Our target is Cas2, a CRISPR-associated endonuclease from an unclassified Candidatus Nitrotoga, and our binder is an antibody Fv, numbered sequentially along each chain.

Here is the target: MLTMICYDITDDRRRNKVARLLEGWGKRVQESVFECHITAIQQRQIFSGIAALIDAEQDKVRYYALCGKDRGKLQILGKGCKTQDIAYWLS

And here is the starting antibody: VH: DVQLQESGPGLVKPSQSLSLTCTVTGYSISSPGPWNWIRQFPGNKLEWMGYIITGDYTDYNPSLKSRISITRDTSKNQFFLQLNSVTTEDTATYYCAIEIGPKEYWGQGTLVTVSA VL: DIVLTQSPTIMSVSPGEKVTLTCSASSSISTSSLYWYQQKPGSSPKVWIYSTSNLASGVPARFSGSGSGTSYSLTISSMEAEDAASYFCLQTNSYPETFGGGTKLELK

A model of the two together, with the target as the first chain:
Amino acid sequence: MLTMICYDITDDRRRNKVARLLEGWGKRVQESVFECHITAIQQRQIFSGIAALIDAEQDKVRYYALCGKDRGKLQILGKGCKTQDIAYWLS
Amino acid sequence: DVQLQESGPGLVKPSQSLSLTCTVTGYSISSPGPWNWIRQFPGNKLEWMGYIITGDYTDYNPSLKSRISITRDTSKNQFFLQLNSVTTEDTATYYCAIEIGPKEYWGQGTLVTVSA
Amino acid sequence: DIVLTQSPTIMSVSPGEKVTLTCSASSSISTSSLYWYQQKPGSSPKVWIYSTSNLASGVPARFSGSGSGTSYSLTISSMEAEDAASYFCLQTNSYPETFGGGTKLELK
């Protein structure tokens, strides 16, 4: 399932750690936005990891899981393209 | 009060593994982390080695990635460093440290000498 | 890796004198990504200044930090005996996080 993960983390040190974690799961499509093609189990793993790296009193993280119907409604302006599940690509 | 204490052998032979324990009191290692290992060489140069967080996600310095392992035991409130295939260049004082909000807590350090 | 260069390696300063310690980065870093640590003999390093200019809790007001781009400084307005220590800069801009080589500050 395509999951968009957006964050607002003001501290560079914490933000860099979150970004490095997310690079293992998806593609950075904007400065603070990742697109991840992940299962529900993987989503919980990522959620736990991000929760461990942020300051819950200062930092904000949002997750948006897109079903196949909603994925078709994704619109991109300017430079960019939709990401694809690498396993789908290889099949 | 949060306290960290490093322990382990002070002398390790070349080609063997260096294994250290950080014992944490006054704070639960089940808390988020990051739980770091840092070392200080003779001549005072400091090197960040890596950290572990909840869910056992680790991040390691690329210079050590093939040799380093950081693990934890929540039942003992401890986390561990293993460094494989050591040489005399791994002689250093090893520190464990945690970041809690804006604060950092460091252990006192333990000297590990790698010598035949 | 970003290399942080601190010079001189040792600096001797008389009581009451102004001290300026420098840290040069091999490439530009964000001002929010530069930390200073103080280490006294027999002790672990302590965060002293974070994000270039913010003093850690308990740090005397005679300390200040400044800089941007590749050039950063820690300043002591008037040297006191308790300020004799080694000082390290750290960058958190790029992975891996890297420390400078340190400057040992001594009292004459």

The site is mostly helical. One stretch of the target is highly charged, with acidic D11 and D12 followed by basic R13, R14, K17 and R20, and polar N16 among them. Nearby lie the greasier L21, A52 and L53. Every structure and outcome here is computed, and none has been tested experimentally. We judge each step against the incumbent, the best design so far.

## Step 1: heavy 57, light 92

We begin with heavy Y57L and light T92R. Heavy Y57 rests against the target's L21, while light T92, in CDR-L3, touches R13 and hydrogen-bonds through its backbone to N16.

The predicted effect on binding is a reduction, and the model cannot place the antibody reliably. An arginine beside the target's R13 could be repelled, but either substitution may be responsible.

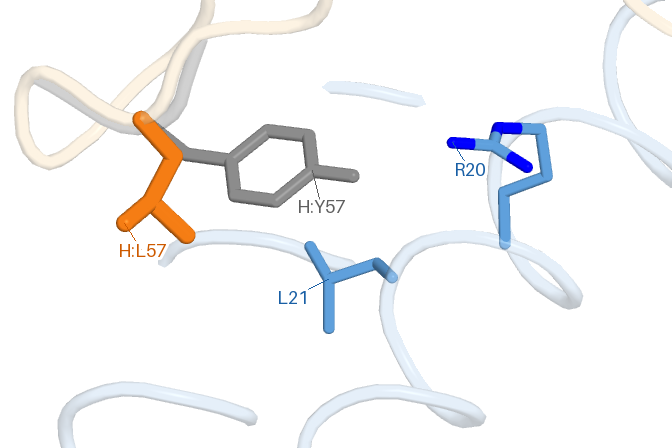
Heavy Y57L is overlaid on the earlier pose near R20 and L21, with the old side chain gray, the new one orange and target residues blue. The close-ups each come from a single predicted structure, whose polar contacts are dashed; some don't hold up in repeat predictions, and the text doesn't count them.

## Step 2: heavy 32, light 92

Next come heavy P32M and light T92W. The proline, in CDR-H1, lies against the target's A52, and the threonine still meets R13 and N16.

The way I read the prediction, this is a loss for binding. Again no dependable pose emerges. Tryptophan may be too bulky here, though we cannot clear the methionine.

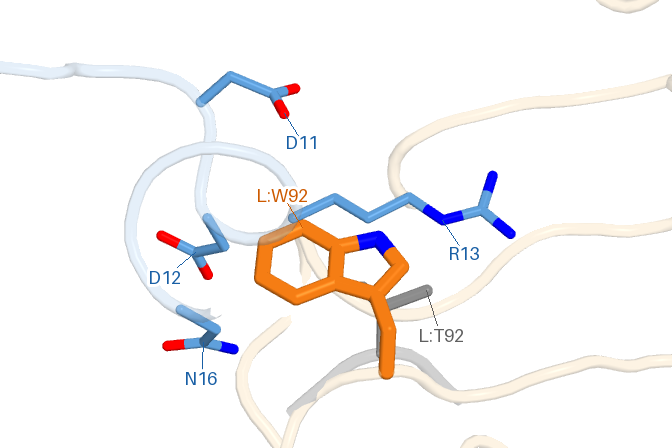
Light T92W is overlaid on the earlier pose beside target D11, D12, R13 and N16.

## Step 3: light 92

Now take light T92L alone, at that same contact with R13 and N16.

In the models, it appears neutral for binding, so we keep threonine. Leucine preserves both interactions, while heavy E99 gains packing against R13 and light Y37 a hydrogen bond to it. A moderate side chain seems tolerable, perhaps because the bond to N16 needs only backbone.

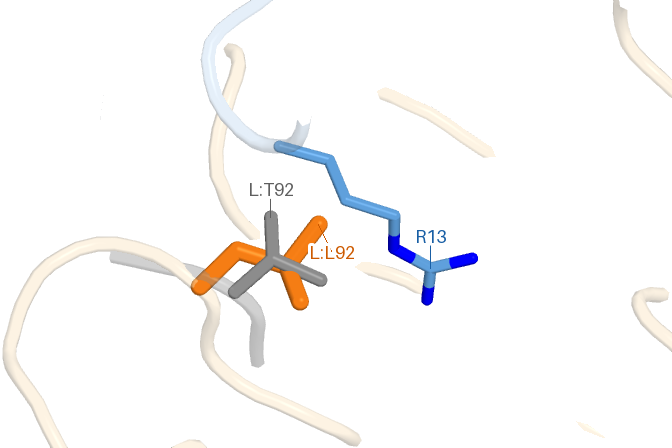
Light T92L is shown beside target R13.

## Step 4: heavy 99, light 35

We pair heavy E99Q with light Y35N. The glutamate, in CDR-H3, forms salt bridges with the target's R13 and K17; the tyrosine only grazes D11 and R13.

This mutant is predicted to bind less avidly than the incumbent, and its pose is uncertain. Glutamine keeps the shape but drops the charge, my main suspect, although Y35N may contribute.

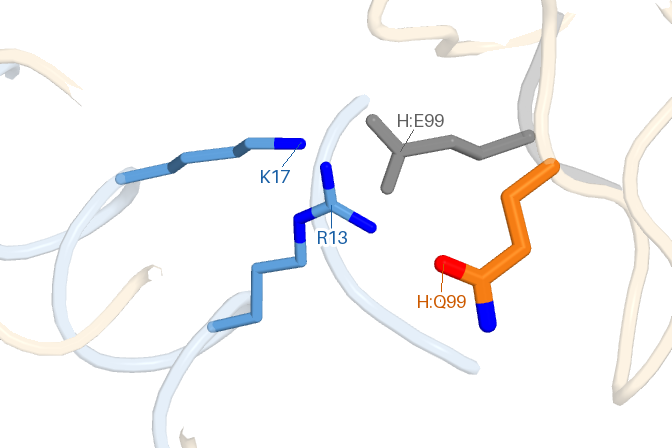
Heavy E99Q is overlaid on the earlier pose near target R13 and K17.

## Step 5: light 51 and 95

Consider light S51R/Y95G. S51, in CDR-L2, has no lasting contact with the target, and Y95, in CDR-L3, leans on R20.

The computed effect on binding is an improvement, and both substitutions go forward. Light R51 forms a salt bridge with D11, and the backbone of light G95 takes over from light N93 in bonding to N16. Light E97, already paired with R13, now reaches K17 too. Charge pairing and a less crowded loop could each help.

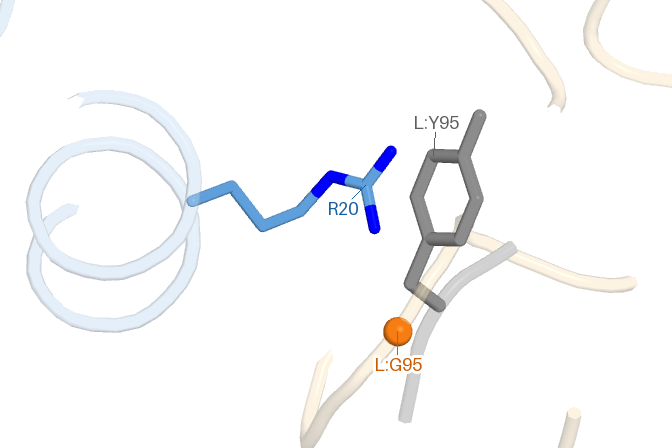
Light Y95G is shown beside target R20.

## Step 6: light 97

Light E97R reverses the charge of that CDR-L3 glutamate bridging R13 and K17.

As I see it, the prediction is a large loss for binding. No trustworthy pose remains, plausibly because we have set a positive charge against positive partners.

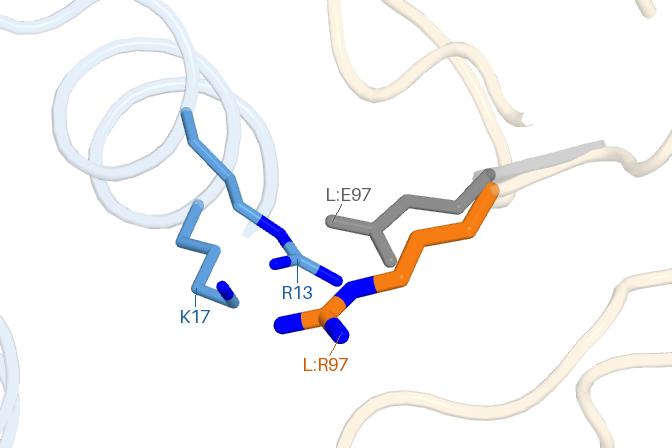
Light E97R is overlaid on the earlier pose near target R13 and K17.

## Step 7: light 51 and 97

Light R51S/E97D alters the partner of D11 and the partner of R13 and K17.

Going by the computation, this appears to compromise binding, and the docking is unreliable. Aspartate keeps the charge but may fall short, while serine cannot form a salt bridge. This step cannot separate those costs.

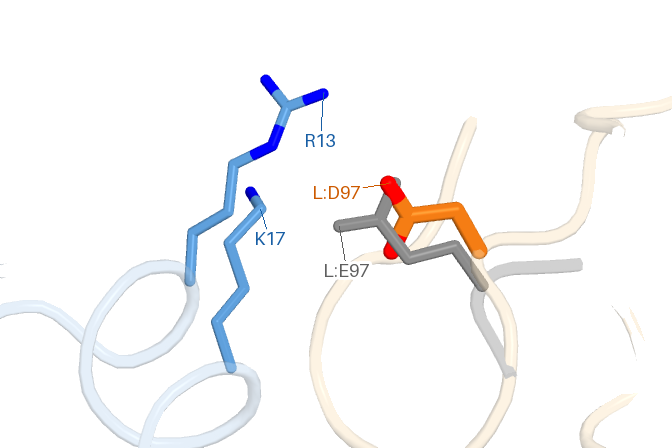
Light E97D is shown with target R13 and K17.

## Step 8: heavy 99

Heavy E99L puts a hydrophobic side chain in place of the other glutamate bridging R13 and K17.

By prediction, this mutant should bind far less avidly than the incumbent. The model finds no convincing pose. Taken with E99Q, this suggests the basic patch needs a negative charge here.

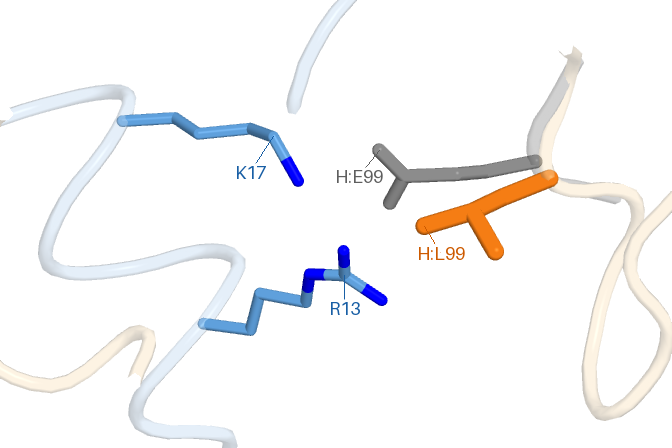
Heavy E99L is overlaid on the earlier pose near target R13 and K17.

## Step 9: light 32 and 35

In CDR-L1 we try light S32K/Y35E. The serine sits against the target's D12, and the tyrosine brushes R13.

The predicted effect on binding is a steep reduction, with no reliable pose. Both charges look complementary on paper. Perhaps lysine lacks room or the aromatic ring matters, but we have no contacts to tell us.

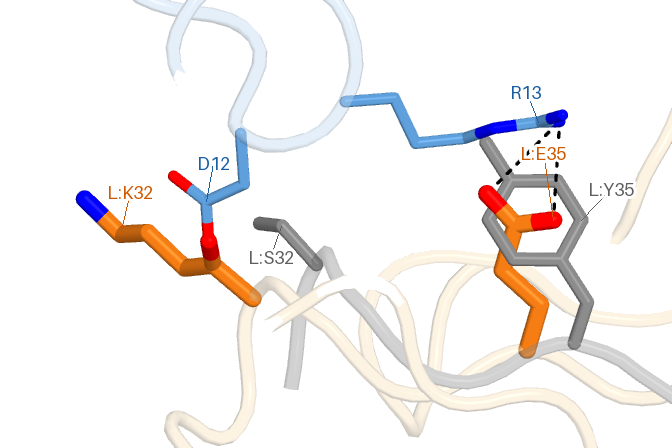
Light S32K/Y35E is shown with target D12 and R13.

## Step 10: light 93

Light N93G removes a CDR-L3 side chain that now only skims the target's N16.

I read this as a predicted gain for binding, and it joins the incumbent. Glycine hardly touches N16 either, so the contacts do not explain the result. The loop may simply adopt its bound shape more easily.

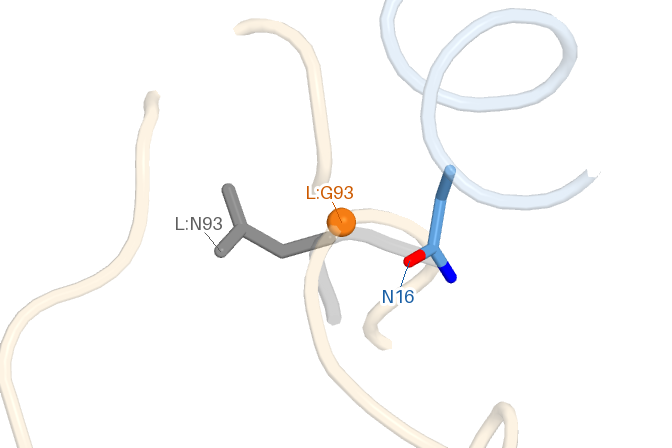
Light N93G is shown beside target N16.

## Step 11: light 51

Now we make light R51S alone. The arginine pairs with the target's D11 but also sits near the like-charged R14.

In the models, this appears to compromise binding, so arginine stays. Serine makes no stable contact, although light Y35 settles against R13. I infer that the salt bridge outweighs any repulsion from R14.

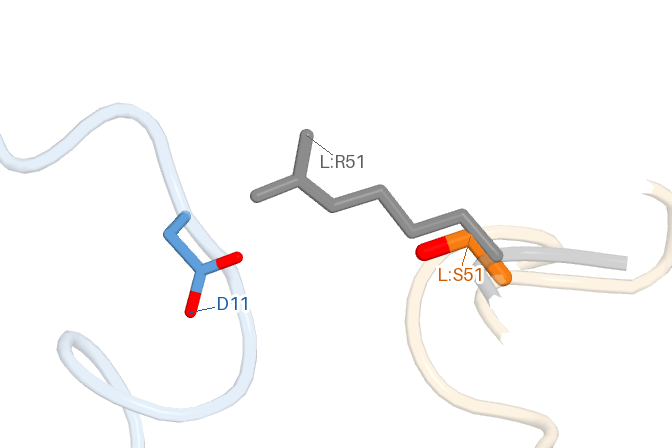
Light R51S is shown beside target D11.

## Step 12: heavy 32 and 102

We turn to heavy P32K/P102Y. P32 lies against A52, while P102, in CDR-H3, has no regular partner on the target.

This mutant is expected to bind more avidly than the incumbent, and replaces it. Lysine keeps the A52 contact and hydrogen-bonds to the backbone of I54; tyrosine hydrogen-bonds to D11. Heavy E99 and light Y35 also gain packing against R13. Both new side chains offer donors that proline lacks, so either may deserve the credit.

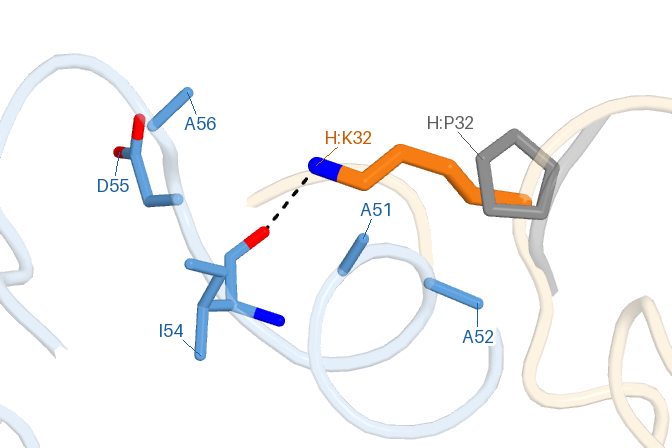
Heavy P32K is shown near target A51, A52, I54, D55 and A56.

## Step 13: heavy 29 and 31, light 51 and 95

Here we combine heavy I29L/S31R with light R51S/G95N. Neither heavy residue engages the target steadily; light R51 pairs with D11, and the backbone of light G95 bonds to N16.

The computed effect on binding is a large reduction. The heavy positions remain disengaged, the D11 salt bridge goes, and light N95 trades the N16 bond for packing on R20. Light E97 loses its bridge to K17, and both it and heavy E99 lose packing against R13. R51S is already costly alone, and G95N may add to that.

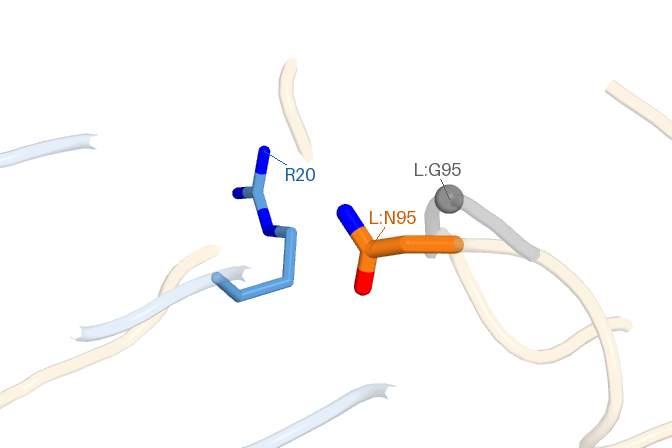
Light G95N is shown beside target R20.

## Step 14: light 95

Light G95I changes only that glycine, with its backbone bond to N16.

To my eye, the prediction is a major loss for binding. Isoleucine lies against R20, and the N16 bond shifts to light G93. Heavy Y51 loses touch with L53, and light Y35 with R13. Tyrosine, asparagine and isoleucine all meet R20 in place of bonding to N16, so a side chain here probably disturbs how the loop seats.

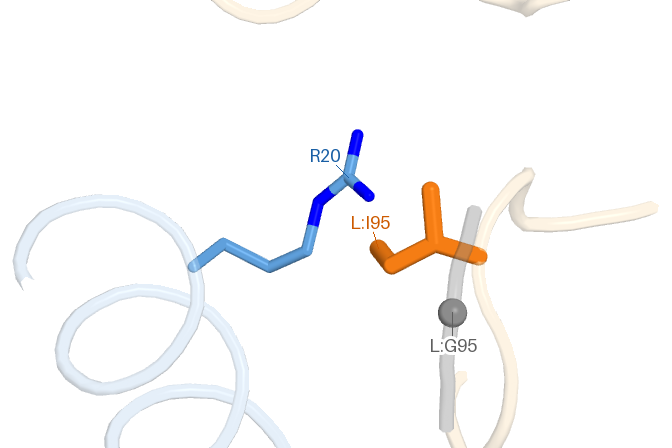
Light G95I is shown beside target R20.

## Step 15: heavy 59 and 102, light 95 and 97

We try heavy D59N/Y102K with light G95Y/E97D. Heavy D59 packs and pairs with R20, and heavy Y102 bonds to D11. Light G95 bonds to N16, while light E97 bridges R13 and K17.

According to the computation, binding appears severely compromised, and no credible pose survives. We have neutralized one acid, shortened another, refilled position 95 and replaced the tyrosine, so I cannot assign blame.

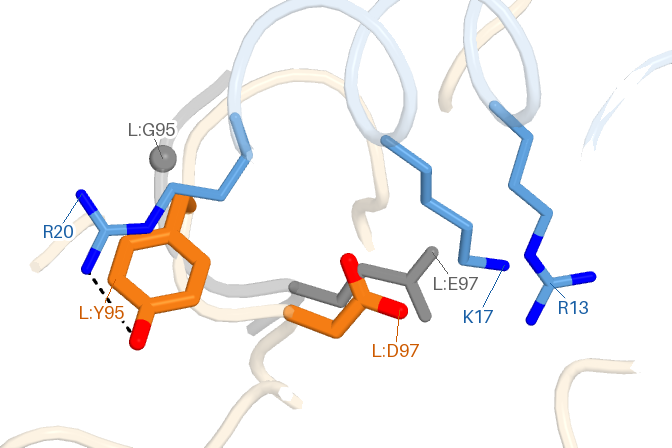
Light G95Y/E97D is shown with target R13, K17 and R20.

## Step 16: heavy 29, 34 and 51, light 30

Take heavy I29L/P34V/Y51F with light S30P. Heavy I29 has no steady contact, heavy P34 touches K17, and heavy Y51 touches K17 and L53. Light S30 hydrogen-bonds to D12.

This mutant is predicted to bind more avidly than the incumbent, and we keep all four substitutions. Leucine stays disengaged, valine and phenylalanine rest against K17, and the ring's L53 contact goes. Light P30 packs against D12, which light S32 now bonds through its backbone. Heavy K32 adds a bond to the backbone of A51, and heavy Y102 packs on D11, while light E97 loses packing against R13. A snugger fit around K17 and D12 may explain the gain, but no substitution is isolated.

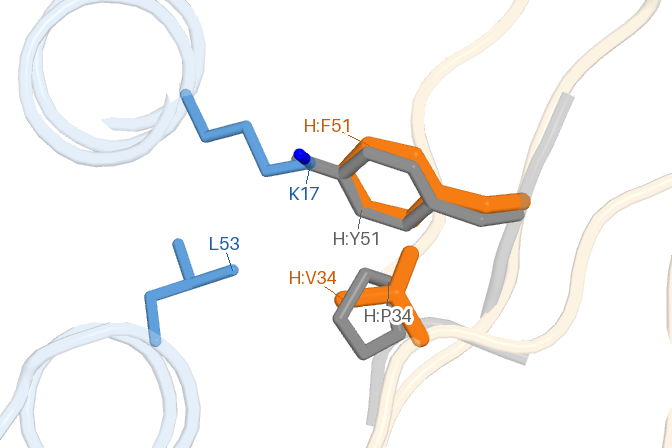
Heavy P34V/Y51F is shown with target K17 and L53.

## What the target wants

The best design carries heavy I29L/P32K/P34V/Y51F/P102Y and light S30P/S51R/N93G/Y95G. Its modelled interface is confident, and its predicted binding is far better than the start's.

Here is its sequence: VH: DVQLQESGPGLVKPSQSLSLTCTVTGYSLSSKGVWNWIRQFPGNKLEWMGFIITGDYTDYNPSLKSRISITRDTSKNQFFLQLNSVTTEDTATYYCAIEIGYKEYWGQGTLVTVSA VL: DIVLTQSPTIMSVSPGEKVTLTCSASSSIPTSSLYWYQQKPGSSPKVWIYRTSNLASGVPARFSGSGSGTSYSLTISSMEAEDAASYFCLQTGSGPETFGGGTKLELK

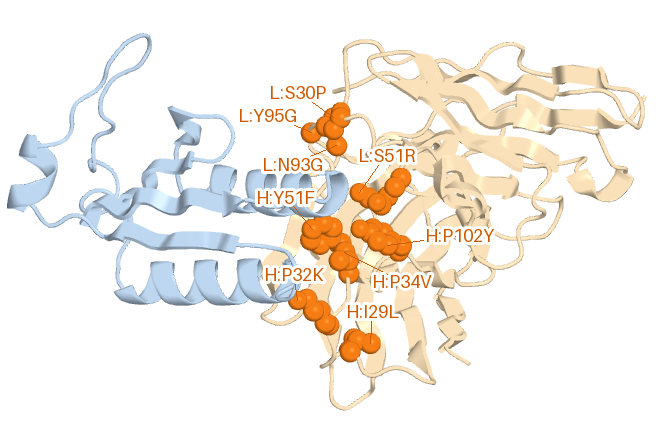
The whole complex shows the target in pale blue, the binder in pale orange and the substituted side chains as orange spheres.

Above all, the predictions favor glutamates at heavy 99 and light 97, facing the target's R13 and K17. Heavy E104 also pairs with R13, and heavy D59 with R20, though neither is tested alone. The target's D11 suits an arginine at light 51, joined by a tyrosine at heavy 102.

In CDR-L3, the models favor glycines at light 93 and 95 and a modest side chain at light 92, with backbone bonds to N16. Around that core, heavy V34 and F51 cover K17, heavy I53 and Y57 meet the hydrophobic patch, heavy K32 bonds to target backbone, and small CDR-L1 residues hold D12.

The predictions argue against removing or reversing the central negative charges, giving up light R51, putting a side chain back at light 95, or adding a charge merely because its opposite lies nearby.